# A minibinder against a DUF22 domain protein

The starting design is an 82-residue minibinder with an N-terminal loop, a short strand and two main helices. The model cannot settle on how it sits against its target, a DUF22 domain-containing protein from Methanobacteriales. Nothing here is measured at the bench: all structures and all effects on binding are computed.

Target sequence: MRIITRLDAVKKELAQAKAEKLDFQVGSISGNLRAIIANEDMEFQSGNIKSIEIKEIPIPANYLSYLSGYGSNSYGHTLAVDEEIPLPLSMERKADHAMFAAAKDCEIKKDDLLGVLILLPVHLTH

Starting binder: HNVYPNELYVLEEDMPEFLELLREHRQEVQRLLDELDRTDDPEEFQRIIDQIVRANERYLDESLRRFGPDGNEIRARRRRRQ

Predicted structure:
């Protein structure tokens, strides 16, 4: 757990600036932060887990996606983006839906911040 | 230039370990989602959500620890000793 402090500072800055995109470097690892932003209105009751459309996040080939534990939505949590993140290594992907779990009755509005996606490049060698 | 890239670095021989880490993480999150679907108690609901959040962070931390520069150097040293 050697580099978390720096990444946490970057995630906090992203939330405060309300930027959709932020590049970062933690030690020798470089990556991207991408805001997970609702692209539709959706009603939730406490305990609902539903798929909600988000503004598209491109995930380049040879990048892995990670959901940040940094919560930026007071009503719930994004648990996953898209339905699948098994092997992004060889394929370009696009995240266009998020699975959002509401902890409180709420209406998520278009453009609400639902979370932060972390993209890290990976090299495969033979 | 540098031998270790500024990225996660997975050798072909380490790919099975990497894929298993990914698979274990997805299985753990899926198990927690299944529990969440059966939960009606608001406190238990929030507790399971917190576990999913922590599982996601642990997956990131383990990915960086195992396949970042330090983890790769440890494995390289171990291979040279064997």
């Amino acid at each position: 757990m050697r580099i978390i402090t720096r990444l946490d500072a970057v995630k906090k800055e992203l939330a405060q600036a309300k930027a959709e995109k932020l590049d970062f470097q933690v030690g020798s690892i470089s990556g991207n932060l991408r805001a997970i932003i609702a692209n539709e209105d959706m009603e939730f009751q406490s305990g609902n887990i539903k798929s909600i459309e988000i503004k598209e996040i491109p995930i380049p080939a040879n990048y892995l996606s990670y959901l940040s534990g940094y919560g930026s939505n007071s009503y719930g949590h994004t648990l996953a983006v898209d339905e699948e993140i098994p092997l992004p290594l060889s394929m370009e992907r696009k995240a266009d839906h998020a699975m959002f779990a509401a902890a409180k009755d709420c209406e998520i509005k278009k453009d609400d911040l639902l979370g932060v996606l972390i993209l890290l490049p990976v090299h495969l060698t033979h | 230039h540098n031998v270790y890239p500024n990225e996660l670095y997975v050798l072909e021989e380490d790919m099975p370990e990497f894929l298993e880490l990914l698979r274990e993480h997805r299985q753990e999150v899926q198990r927690l989602l299944d529990e969440l679907d059966r939960t009606d108690d608001p406190e238990e609901f929030q507790r399971i959500i917190d576990q999913i959040v922590r599982a996601n962070e642990r997956y990131l931390d383990e990915s960086l620890r195992r396949f970042g520069p330090d983890g790769n150097e440890i494995r390289a040293r171990r291979r040279r000793r064997q």

Each variant is built from the current lead, initially the starting design, and compared with it. Substitutions are always in the binder.

## The two helices

The first variant changes valine 53 to methionine and leucine 60 to valine, both in helix 2. It ranks lower than the start. Neither design has a dependable placement, so contacts cannot explain the drop, and the effects of the two substitutions cannot be separated.

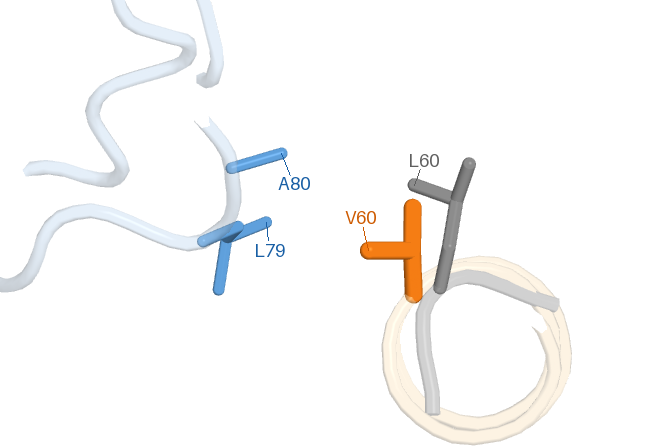
Leucine 60 to valine near target Leu79 and Ala80, with the earlier binder superposed on the new pose; close-ups show the old side chain in gray, the new in orange and target residues in blue. Dashes in these pictures mark polar contacts in a single prediction; the text goes by what most predictions agree on, which may be fewer bonds.

Also in helix 2, tyrosine 59 to valine is predicted to be advantageous, and this variant becomes the current lead. The binder now takes up a defined position, with Val59 resting against the target's Tyr66. A compact hydrophobic side chain may fit beside that ring more easily than a second tyrosine, although the uncertain starting pose prevents a direct comparison.

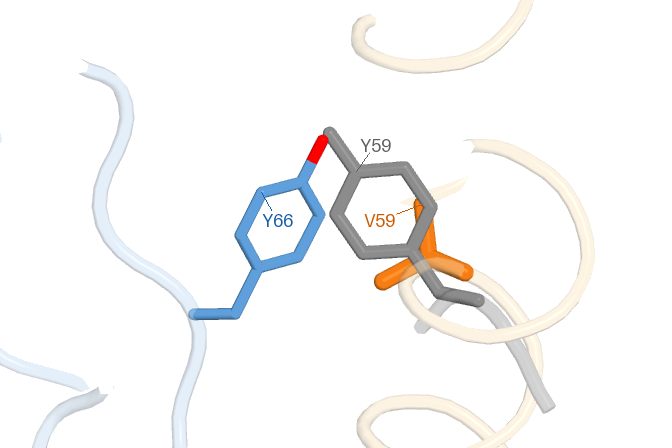
Tyrosine 59 to valine, beside target Tyr66.

With glutamine 30 to arginine in helix 1, computed binding goes down. Gln30 has no persistent contact with the target, yet the longer, positively charged replacement leaves the binder's placement uncertain. The contacts offer no explanation, and glutamine stays.

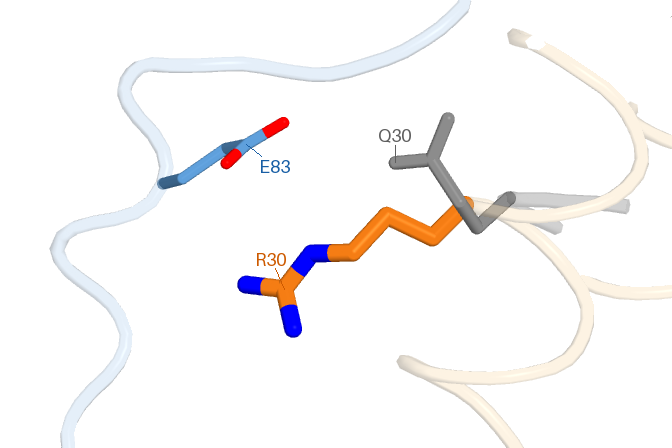
Glutamine 30 to arginine, shown with target Glu83.

## The N-terminal loop and its neighbor

Changing asparagine 6 to glycine in the loop gives a variant that ranks higher and takes over as the current lead. Asn6 lies against the target's Ile29 and Ser30 and hydrogen-bonds to the Ser30 backbone. Gly6 only grazes those residues, along with Gly31, Leu120 and Pro121, and binder Leu33 loses its contact with target Leu79. The benefit may come from the backbone, since glycine allows conformations that could help the loop settle along the target.

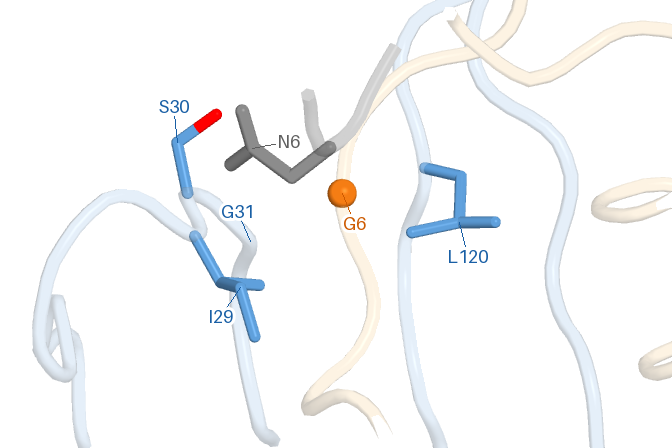
Asparagine 6 to glycine, with target Ile29, Ser30, Gly31 and Leu120.

Next door, glutamate 7 to tyrosine is predicted to be severely damaging. Glu7 sits against the target's Pro121 and His123 and forms a hydrogen bond with the histidine. With Tyr7, the model no longer places the binder reliably. A bulky ring probably cannot reproduce the way the flexible carboxylate side chain meets His123.

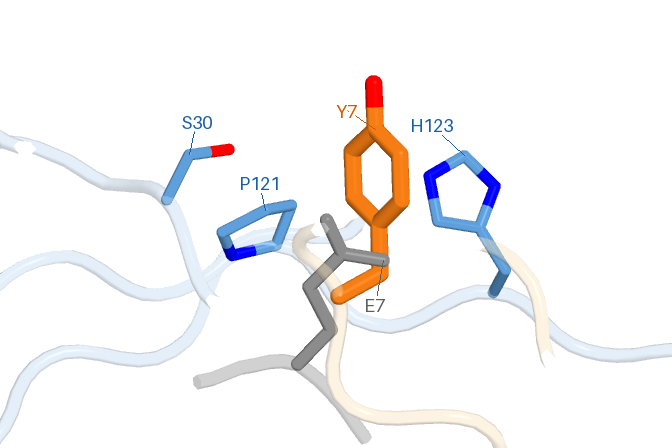
Glutamate 7 to tyrosine, with target Ser30, Pro121 and His123.

## Helix 2 at the target's Gly69 loop

Computed binding falls sharply with glutamate 57 to leucine. Glu57, in helix 2, touches the target's loop residue Gly69, whereas the leucine variant has no well-defined pose. Glycine offers leucine no side chain to nestle against, so a polar residue may suit this spot better, but that contact hardly accounts for so large a loss.

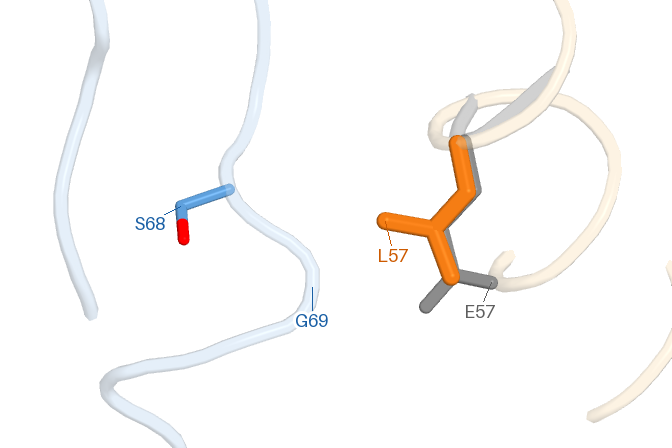
Glutamate 57 to leucine, near target Ser68 and Gly69.

## The strand, loop and helix faces

In the binder's strand, leucine 8 to tyrosine ranks far lower. Leu8 fits among the target's Tyr66, Leu120 and Val122, while its backbone hydrogen-bonds to those of Pro121 and His123. The tyrosine variant cannot be positioned with any certainty. The larger, hydroxyl-bearing ring likely crowds this hydrophobic site, which could also disturb the strand pairing.

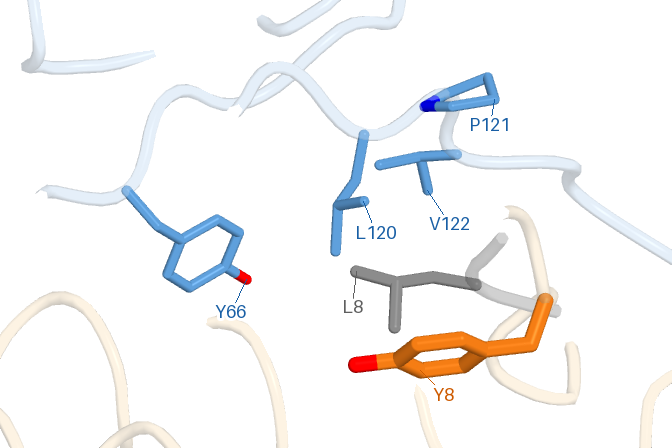
Leucine 8 to tyrosine, superposed on the earlier pose, with target Tyr66, Leu120, Pro121 and Val122.

Back in the loop, tyrosine 4 to asparagine is predicted to be damaging. Tyr4 leans on the target's Ile29, while Asn4 just brushes Ser30. The binder shifts, bringing its Met15 against target Leu124 and its Leu64 against target Leu120. These new contacts come without an overall benefit, and the shift makes it hard to attribute the loss to the missing ring.

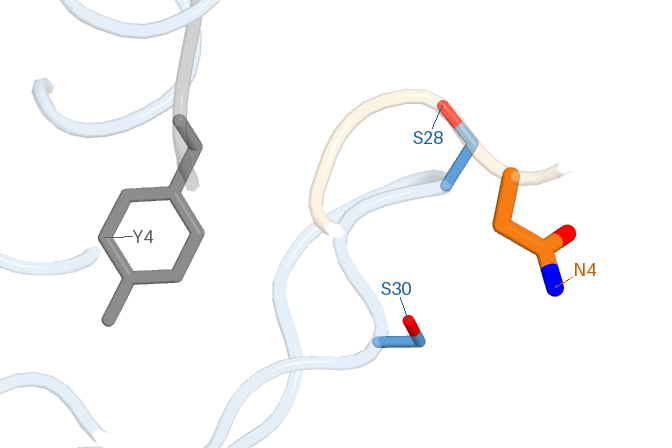
Tyrosine 4 to asparagine, with the earlier binder superposed on the new pose, near target Ser28 and Ser30.

The next variant combines leucine 22 to methionine in helix 1 with valine 53 to glutamate in helix 2. Computed binding drops steeply. In the current lead, Leu22 meets the target's Leu64, and Val53 lies at the fringe of target His77 and Leu79; after the changes, the pose is unresolved. A charge near Leu79 could be costly, but the methionine may contribute too.

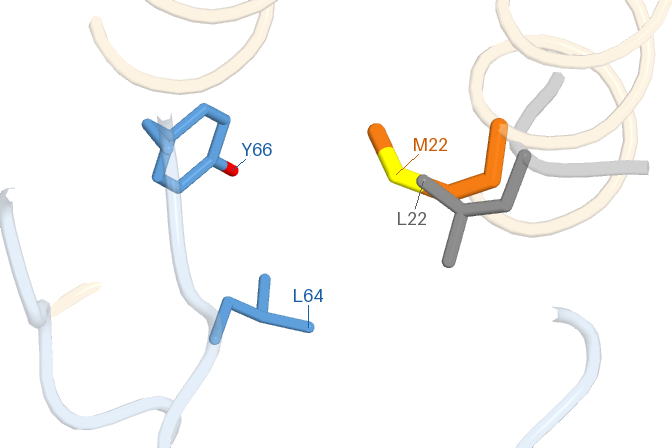
Leucine 22 to methionine, with target Leu64 and Tyr66.

Leucine 11 to phenylalanine in the strand comes together with aspartate 37 to glutamine in helix 1. The pair is predicted to be advantageous, and both pass into the current lead. Phe11 keeps leucine's contact with target Thr125 and extends to His126. Gln37 lightly reaches target Ile49, where Asp37 has no lasting partner, and binder Leu33 regains target Leu79. A broader ring and a longer, neutral side chain could each add useful surface, so neither takes the credit alone.

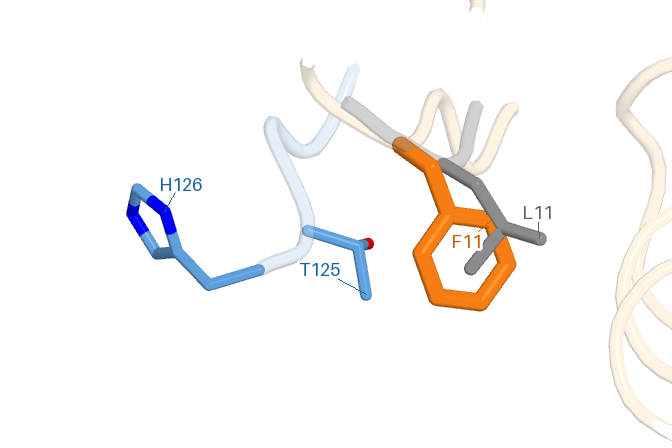
Leucine 11 to phenylalanine, with target Thr125 and His126.

On this background, glutamate 7 to tyrosine ranks far below the current lead. Tyr7 still lies against target Pro121 and His123, but the hydrogen bond to His123 is gone and the binder moves. Its Gly6 switches backbone partners from target Ser30 to Ser28, its Phe18 leaves target Val122, and its Leu60 picks up target Ile4. Covering the same residues seems insufficient to replace glutamate's polar interaction.

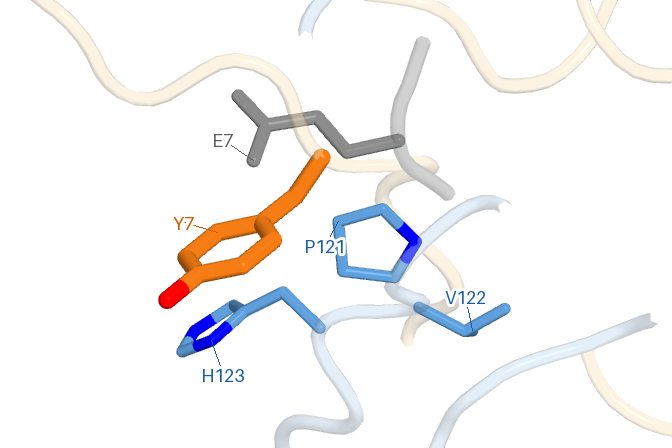
Glutamate 7 to tyrosine, with target Pro121, Val122 and His123.

Tyrosine 4 to proline is predicted to be tolerated, ranking about level with the current lead, which is retained. Tyr4 by now only skims target Ile29 and Ser30, and Pro4 makes no consistent contact. The aromatic ring appears to contribute little in this background.

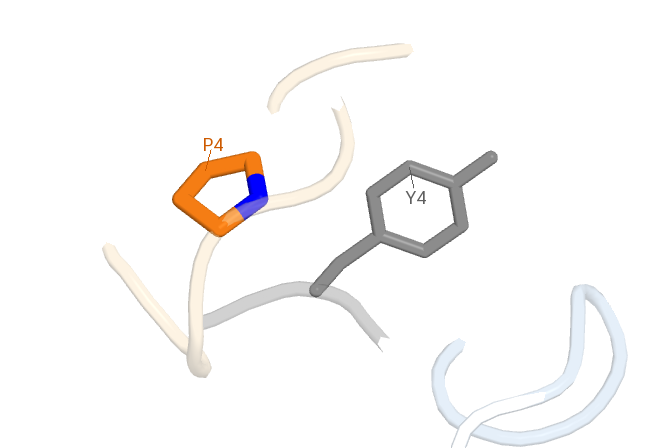
Tyrosine 4 to proline, with the earlier binder superposed on the new pose and no target residue near enough to draw.

Pairing tyrosine 4 to phenylalanine with leucine 60 to serine sends computed binding far down. The first substitution removes a hydroxyl from a ring that scarcely meets the target. The second puts a small polar group where Leu60 presses against target Tyr66. The pose becomes unreliable. Because position 4 accepts proline, serine is the likelier cause, though it is not tested alone.

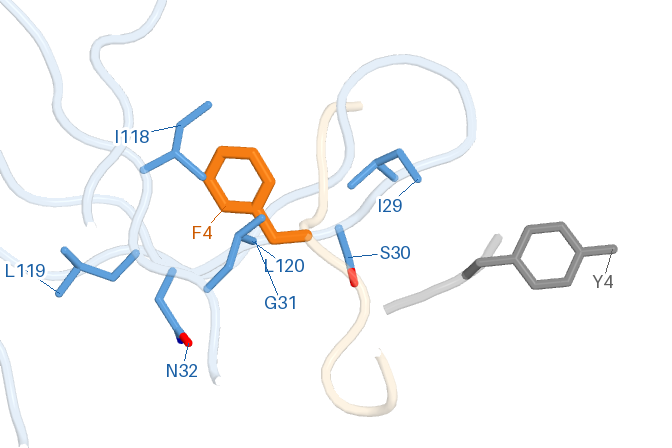
Tyrosine 4 to phenylalanine, superposed on the earlier pose, with target Ile29 to Asn32 and Ile118 to Leu120.

## Around the target's Tyr66 and His123

Leucine 22 to glutamine in helix 1 ranks higher and is carried forward as the current lead. Gln22 preserves the contact with target Leu64 and adds a hydrogen bond to target Tyr66. Farther off, binder Gln37 settles against target Ile49, and binder Ile49 against target Ala101. Glutamine plausibly suits this mixed surface because its methylene groups can lie on the leucine while its amide engages the tyrosine.

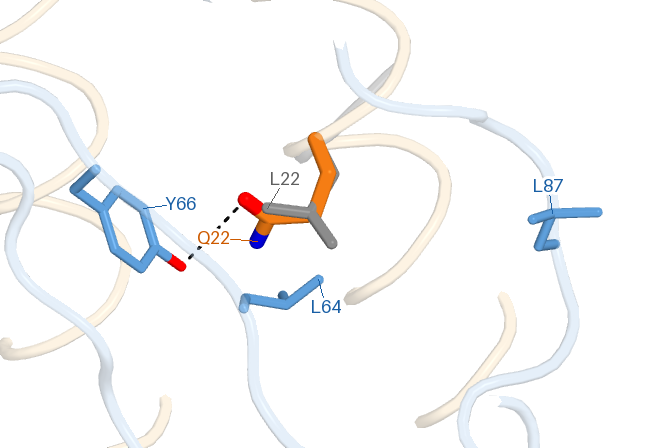
Leucine 22 to glutamine, with target Leu64, Tyr66 and Leu87.

Introduced into this lead, glutamate 7 to tyrosine is predicted to be strongly damaging. Glu7 still contacts target Pro121 and hydrogen-bonds to His123, and replacing it leaves the binder without a clear placement. The gains elsewhere apparently do not make this interaction dispensable.

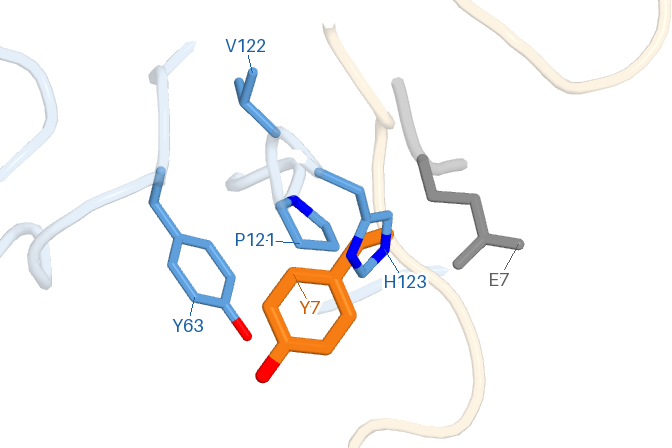
Glutamate 7 to tyrosine, superposed on the earlier pose, with target Tyr63, Pro121, Val122 and His123.

For serine 63 to lysine in helix 2, computed binding goes down by a large margin. Ser63 sits close against target Tyr66 and hydrogen-bonds to it, while the lysine variant finds no trustworthy pose. A long, charged side chain probably has too little room where the small hydroxyl fits.

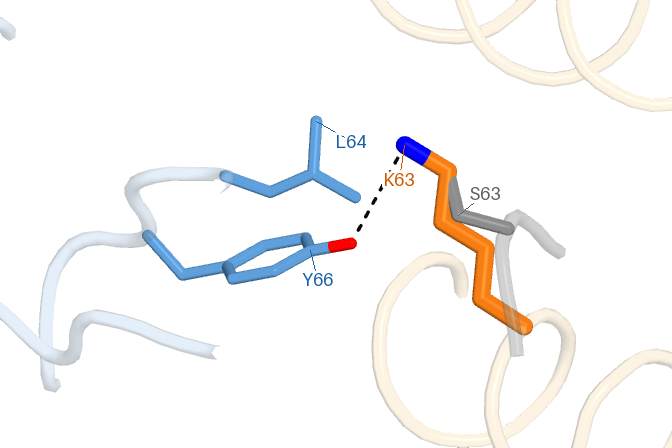
Serine 63 to lysine, with target Leu64 and Tyr66.

A variant with glutamine 30 to arginine in helix 1 and leucine 64 to isoleucine in helix 2 ranks much lower. Position 30 stays without a regular partner. Binder Ile64 keeps leucine's contact with target Leu120 and adds Ile3 and Ile29. Elsewhere, binder Leu8 parts from target Tyr66, Gln37 leaves target Ile49, and Asn56 loses its hydrogen bond to the target's Leu79 backbone. These losses may outweigh the local gain. Arginine ranks lower on its own in an earlier lead, so isoleucine cannot be singled out.

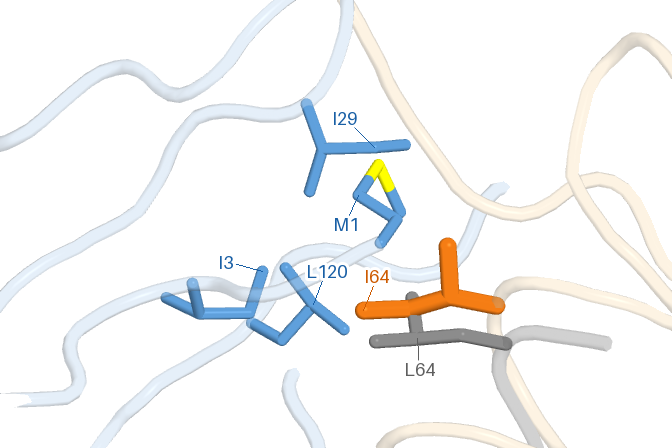
Leucine 64 to isoleucine, with target Met1, Ile3, Ile29 and Leu120.

## The interface as a whole

The best design carries tyrosine 59 to valine, asparagine 6 to glycine, leucine 11 to phenylalanine, aspartate 37 to glutamine and leucine 22 to glutamine. It ranks far above the start, and its interface is predicted with confidence.

Final binder: HNVYPGELYVFEEDMPEFLELQREHRQEVQRLLDELQRTDDPEEFQRIIDQIVRANERVLDESLRRFGPDGNEIRARRRRRQ

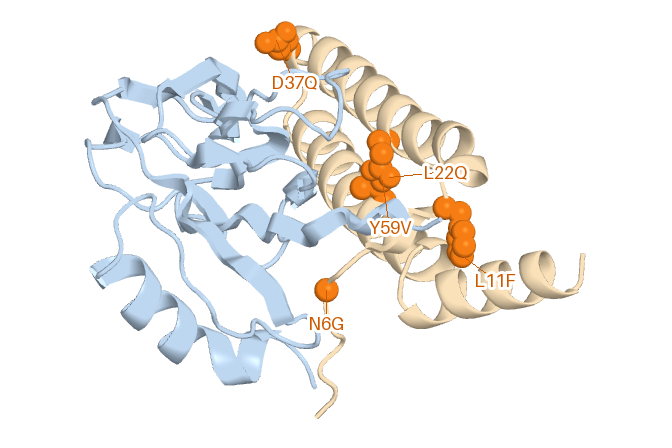
The final complex, with the target in pale blue, the binder in pale orange and side chains that differ from the start as orange spheres.

The predictions favor a binder strand that pairs with the target's Pro121 to Thr125 stretch, here through the backbones of Leu8, Val10 and Glu12. Along that edge they favor glycine at binder position 6, glutamate at 7 to hydrogen-bond with target His123, and leucine at 8 to fit among target Tyr66, Leu120 and Val122. Binder Phe11 covers the far end, though its benefit is seen only together with Gln37.

The target's Tyr66 is the focus of the helical contacts. The modelled preference is for aliphatic binder side chains at 59 and 60, with hydrogen-bonding partners in Gln22 and the small Ser63. Binder Phe18 and Leu64 extend the hydrophobic surface onto target Val122 and Leu120, respectively. A second patch, around target Ile49 and Leu79, receives binder Leu33, Leu36, Gln37, Ile49 and Ile52, while Asn56 bonds to the Leu79 backbone.

The predictions argue against tyrosine at binder positions 7, 8 and 59, lysine at 63, leucine at 57, arginine at 30 and asparagine at 4. Around target Tyr66 and His123, they favor modestly sized side chains that fit closely and supply hydrogen bonds where the target offers a partner.